The target was a bacterial transcriptional regulator of the AfsR/SARP family: MGRPVGFFERERYRQLRLHALEDMCARRRDQSRYADALRLGLLAVQSEPLRETAHRQVMQVHLAEGNAGEALRQYDGFRRLLQAELGLPPSSAMRSLVDDVRHSGP

The starting binder was a nanobody: QVQLVESGGGSVQAGGSLRLSCAASGNTSRIYAMGWFRQGPGKEREGVASILTLFGYTYYTDSVKGRFTISQDNAKNTIYLQMNSLKPEDTAMYFCAGTKRFIVLPLEEEDIEYWGRGTQVTVSS

The site was mostly helical, with nonpolar residues such as Leu38, Leu42, Val45 and Leu81 among the polar Gln46, His62, Gln74 and Glu85, and Pro49 in a loop. The nanobody met it with Arg30 and Tyr32 of CDR1, Leu54, Phe55 and Tyr57 of CDR2, and Phe102 and Val104 of CDR3 (numbering is sequential, not by an antibody scheme). All structures and outcomes here were computed, and none was measured. Each trial was built on and compared with the incumbent, the best design so far.

Trial 1 combined Y32N and F55H, and predicted binding was far weaker. Tyr32 had lain against the target's Leu81 and hydrogen-bonded to Glu85, while Phe55 had rested on the target's His55, Gln74 and Gly77. The smaller, more polar replacements may have covered these surfaces poorly, but the variant could not be placed reliably.

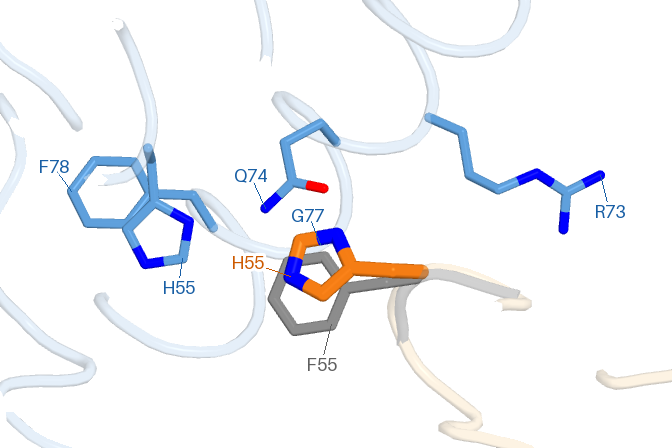
F55H overlaid on the incumbent's pose near target His55, Gln74 and Gly77, with the old side chain gray, the new one orange and target residues blue. These views use one predicted model apiece and draw its polar contacts as dashes; some don't hold up in repeat predictions, and the text doesn't count them.

In trial 2, R30K with F55E was computed to be strongly unfavorable. Arg30 had touched the target's Ala84 and formed a salt bridge with Glu85. Lysine kept that charge, so the likelier cost was a carboxylate on the patch that Phe55 had covered, though no dependable pose confirmed this.

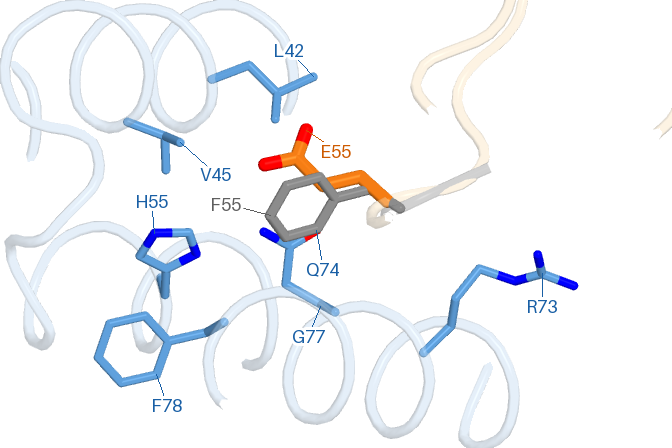
F55E overlaid on the incumbent's pose, near target His55, Gln74 and Gly77.

Trial 3 made R30K, F55N, Y57F and F102Y, and predicted binding fell sharply, leaving the pose uncertain. Tyr57 had packed against the target's Leu38 and Leu42 and hydrogen-bonded to His62 and Gln74. Phenylalanine lacked the hydroxyl for such bonds, but the simultaneous loss of the ring at binder position 55 was another plausible cause.

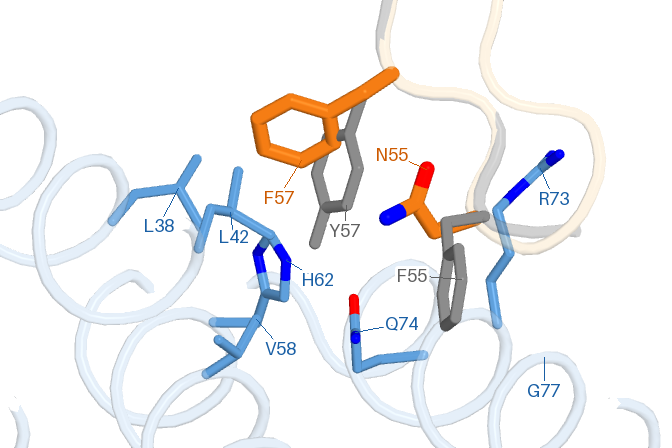
Y57F and F55N overlaid on the incumbent's pose, near target Leu38, Leu42, His62 and Gln74.

Y57V and V104L, in trial 4, greatly reduced predicted binding. Valine offered neither the reach nor the hydroxyl of Tyr57, and leucine enlarged a side chain that had touched the target's Gln46. With no convincing complex, their effects could not be separated.

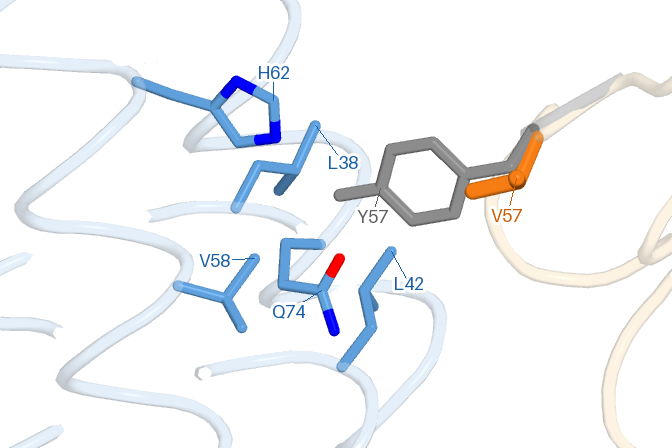
Y57V overlaid on the incumbent's pose, near target Leu38, Leu42, His62 and Gln74.

Trial 5 paired R30E with F102L, and predicted binding was weaker, again without a secure pose. Leucine trimmed the side chain that had covered the target's Val45, Gln46 and Pro49. The charge reversal at binder position 30 probably turned attraction to Glu85 into repulsion.

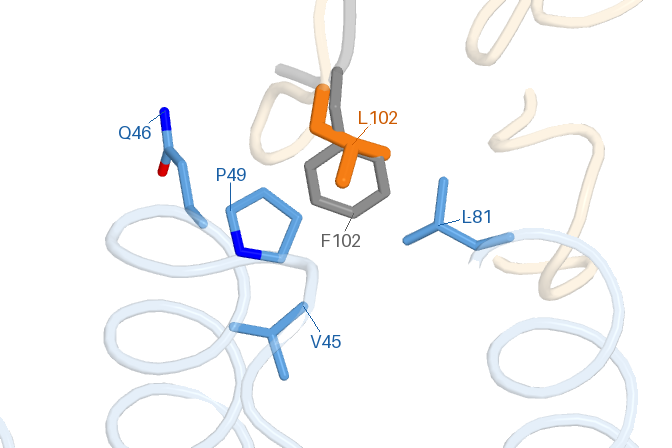
F102L beside target Val45, Gln46, Pro49 and Leu81.

For trial 6, the set Y32K, F55Y, Y57F and F102N was computed to be highly unfavorable. Lysine might have paired with the target's Glu85, but the rings that had met Leu81 and Pro49 were gone, as was the Tyr57 hydroxyl. The modelled complex was too uncertain to single out a cause.

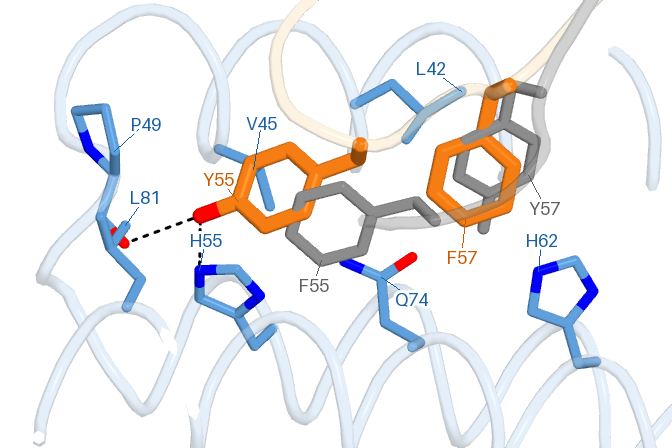
F55Y and Y57F, with target Leu42, His55, His62 and Gln74.

Trial 7 introduced L54T and V104Q, which left predicted binding much weaker. Leu54 had lain along the target's Gly77, Arg80 and Leu81. Both mutations exchanged hydrocarbon for polar groups, perhaps sacrificing nonpolar contact, although the new pose was unresolved.

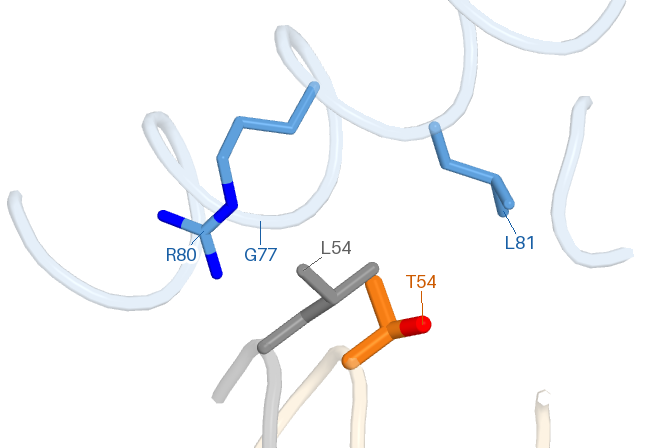
L54T beside target Gly77, Arg80 and Leu81.

With Y57F and F102W in trial 8, predicted binding dropped steeply and no trustworthy pose emerged. Every variant lacking the Tyr57 hydroxyl had fared badly, suggesting that its bonds to the target's His62 and Gln74 mattered. Tryptophan could also have crowded Val45 and Pro49.

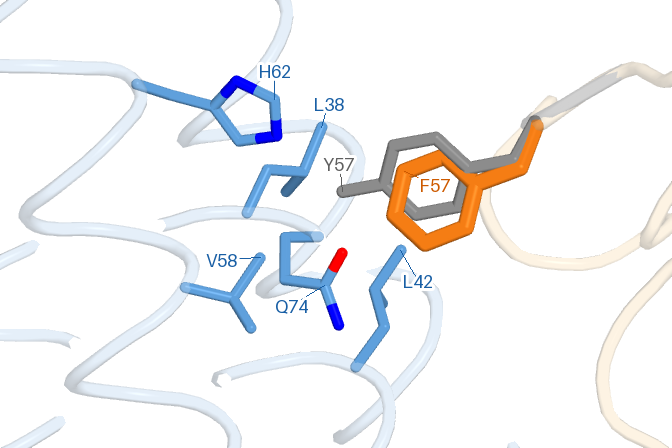
Y57F overlaid on the incumbent's pose, near target Leu42, His62 and Gln74.

Trial 9 joined F55W to F102L, and predicted binding was far stronger. Trp55 kept the contacts with the target's His55, Gln74 and Gly77 and added a hydrogen bond to the Gln74 backbone. Glycine leaves room on a helix for a broad ring, and indole carries a donor that phenylalanine lacks, which may explain the fit.

Leu102 made no lasting contact and Val104 loosened from the target's Gln46, but binder Ile103 reached Pro49 and Leu81, and the backbone of binder Leu105 bonded to Gln46. Either mutation could have contributed, and both entered the new incumbent. Leucine's presence here also cast suspicion on R30E in trial 5.

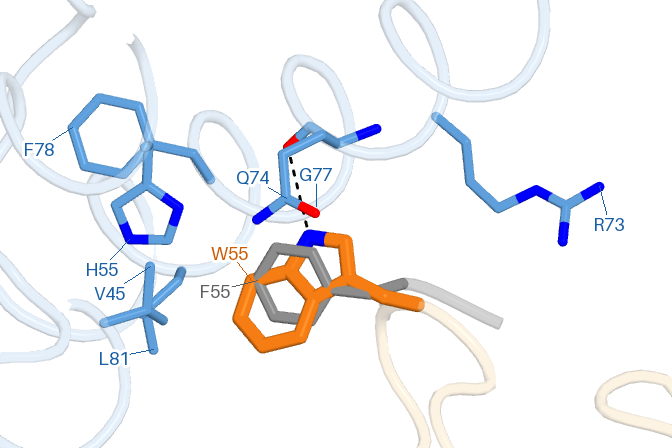
F55W beside target His55, Arg73, Gln74 and Gly77.

In trial 10, Y32R, W55F, K100R and V104I together reduced predicted binding severely, with no reliable placement. The reversion removed the indole that had bonded to the target's Gln74, and arginine displaced the tyrosine fitted against Leu81 and Glu85. These seemed likelier causes than the CDR3 mutations, whose positions had made little or no contact.

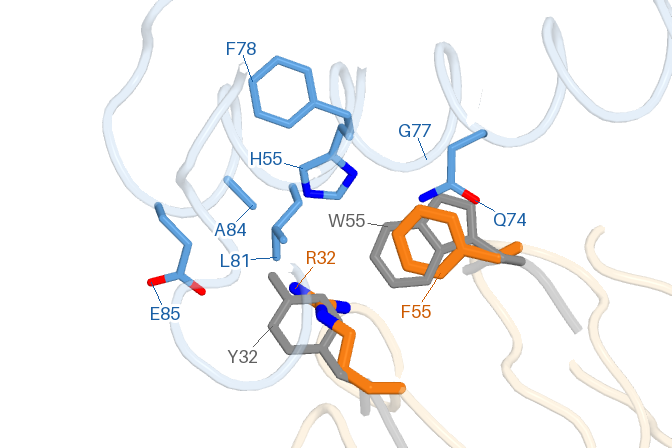
W55F and Y32R, with target Gln74, Gly77, Leu81 and Glu85.

Trial 11 made T99S and E109D, and was computed to be unfavorable. Neither CDR3 position held the target before or after, so any effect was presumably indirect. Binder Leu102 gained contact with Pro49 and Ile103 with Gln46, but Ile103 left Leu81, Arg30 left Ala84, and the Leu105 backbone bond to Gln46 disappeared.

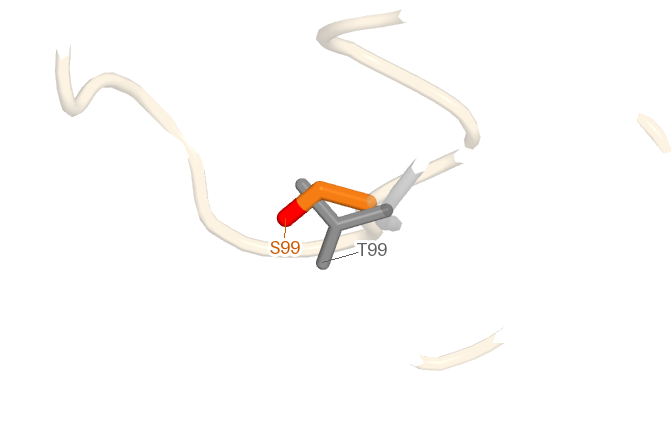
T99S, with no target residue near enough to be drawn.

K100R and P106N followed in trial 12, and predicted binding was improved. These positions also stayed clear of the target, yet binder Leu102 settled onto Val45 and Pro49, and Val104 onto Leu42. Meanwhile Arg30 lost its hold on the target's Ala84, and Ile103 on Pro49. Removing proline's constraint may have let CDR3 reposition, though neither mutation was tested alone. Both were carried forward.

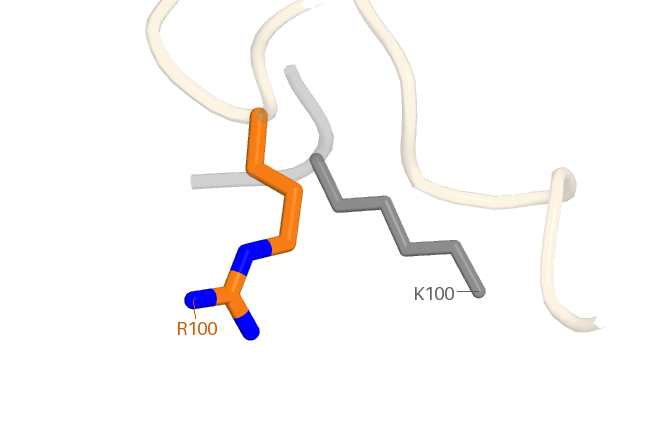
K100R, with no target residue in drawing range.

Trial 13 combined W55F and I103R, and predicted binding was weaker. Phe55 still covered the target's His55, Gln74 and Gly77 and also reached Phe78, but the bond to the Gln74 backbone was lost, and binder Tyr57 slipped off Leu38. Arg103 only grazed Gln46, as isoleucine had. This pointed to the value of the indole, without excluding a cost from arginine.

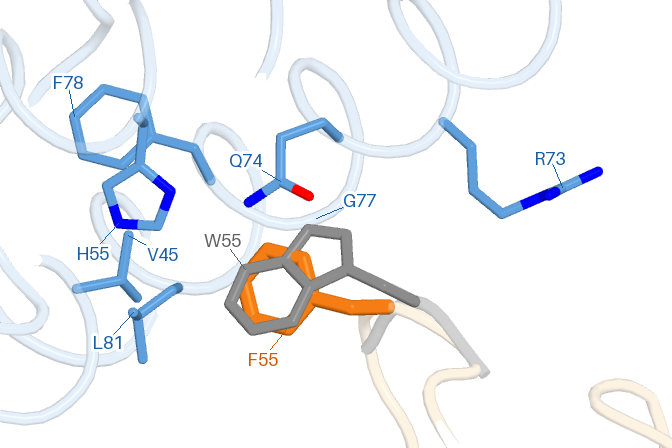
W55F beside target His55, Gln74, Gly77 and Phe78.

In trial 14, L54E with Y57I was computed to be very unfavorable, and the pose became indeterminate. Glutamate might have paired with the target's Arg80, but it put a charge where leucine had met Gly77 and Leu81. Isoleucine, though nonpolar enough for Leu38 and Leu42, could not replace the tyrosine's bonds to His62 and Gln74.

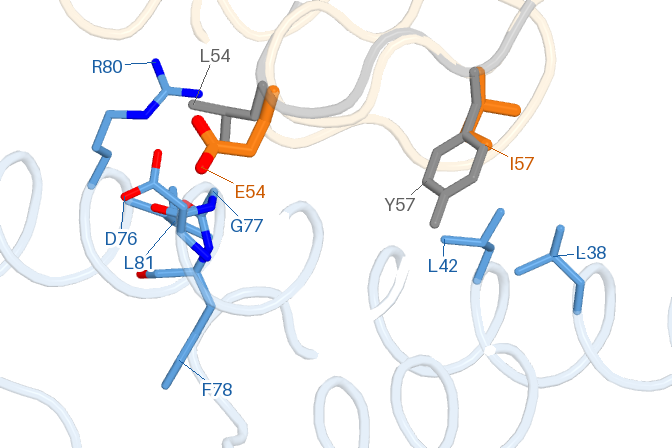
Y57I and L54E overlaid on the incumbent's pose, near target Leu38, Leu42, Arg80 and Leu81.

Trial 15 brought W55S and V104K, and predicted binding was greatly reduced. Serine probably left the surface around the target's Gly77 uncovered, while lysine added charge where valine had packed against Leu42 and Gln46. No credible pose distinguished the two effects.

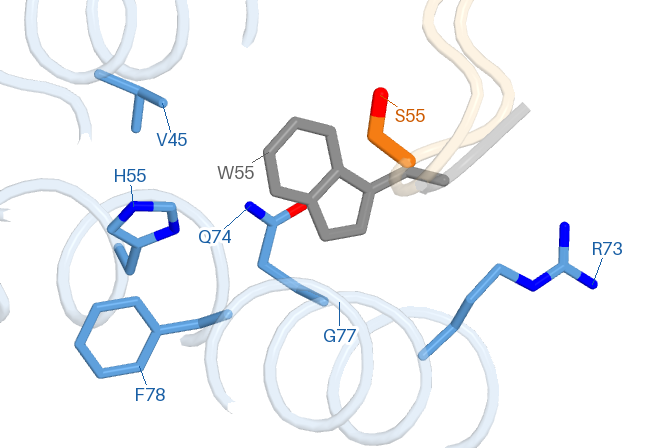
W55S overlaid on the incumbent's pose, near target His55, Gln74 and Gly77.

Trial 16 altered CDR3 with I103S, V104I, L107S and E108A, and predicted binding was stronger. Ser103 still only brushed the target's Gln46, and positions 107 and 108 remained out of steady contact. Ile104 gave up valine's packing on Leu42 and Gln46 and its backbone bond to Gln46, which now bonded to the backbone of binder Leu102. Binder Leu54 also parted from Arg80. These contacts did not readily explain the gain, and all four mutations were kept.

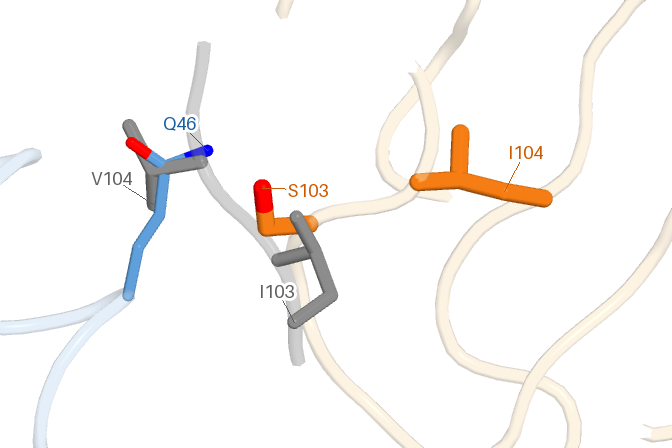
V104I and I103S near target Gln46, with the previous binder overlaid on the new pose.

That variant was the best overall, with a confidently modelled interface and far stronger predicted binding than the start. It carried F55W, K100R, F102L, I103S, V104I, P106N, L107S and E108A: QVQLVESGGGSVQAGGSLRLSCAASGNTSRIYAMGWFRQGPGKEREGVASILTLWGYTYYTDSVKGRFTISQDNAKNTIYLQMNSLKPEDTAMYFCAGTRRLSILNSAEEDIEYWGRGTQVTVSS

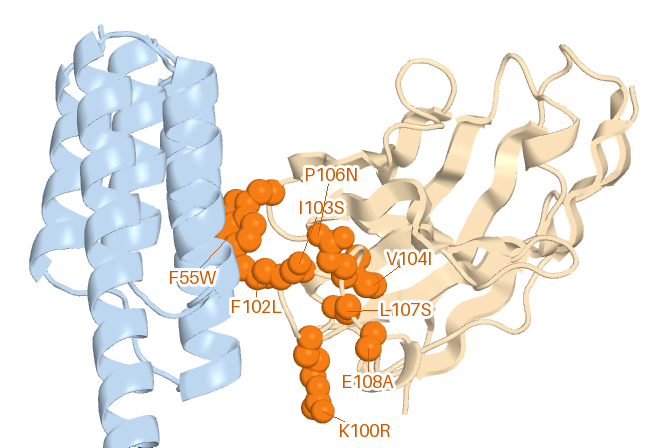
The final complex, with the target pale blue, the binder pale orange and side chains that differ from the start as orange spheres.

For this target, the predictions favored two aromatic residues in CDR2 that combined packing with hydrogen bonding. Trp55 covered the target's His55, Arg73, Gln74 and Gly77 and bonded to the Gln74 backbone, while Tyr57 lay on Leu38 and Leu42 and bonded to His62 and Gln74. Beside them, a nonpolar Leu54 met Gly77, and Tyr59 bonded to Gln46. In CDR1, the predictions favored a positive Arg30 for the target's Glu85, with Tyr32 spanning Leu81 and Glu85. In CDR3, Leu102 suited Val45, Gln46 and Pro49, and mutations away from the interface appeared able to help or harm by shifting the loop.

The predictions argued against small or charged residues at binder position 55, any of the tested replacements for Tyr32 or Tyr57, polar side chains at 54, and an acid at 30. Because mutations always came in groups, these preferences remained inferences about the individual positions.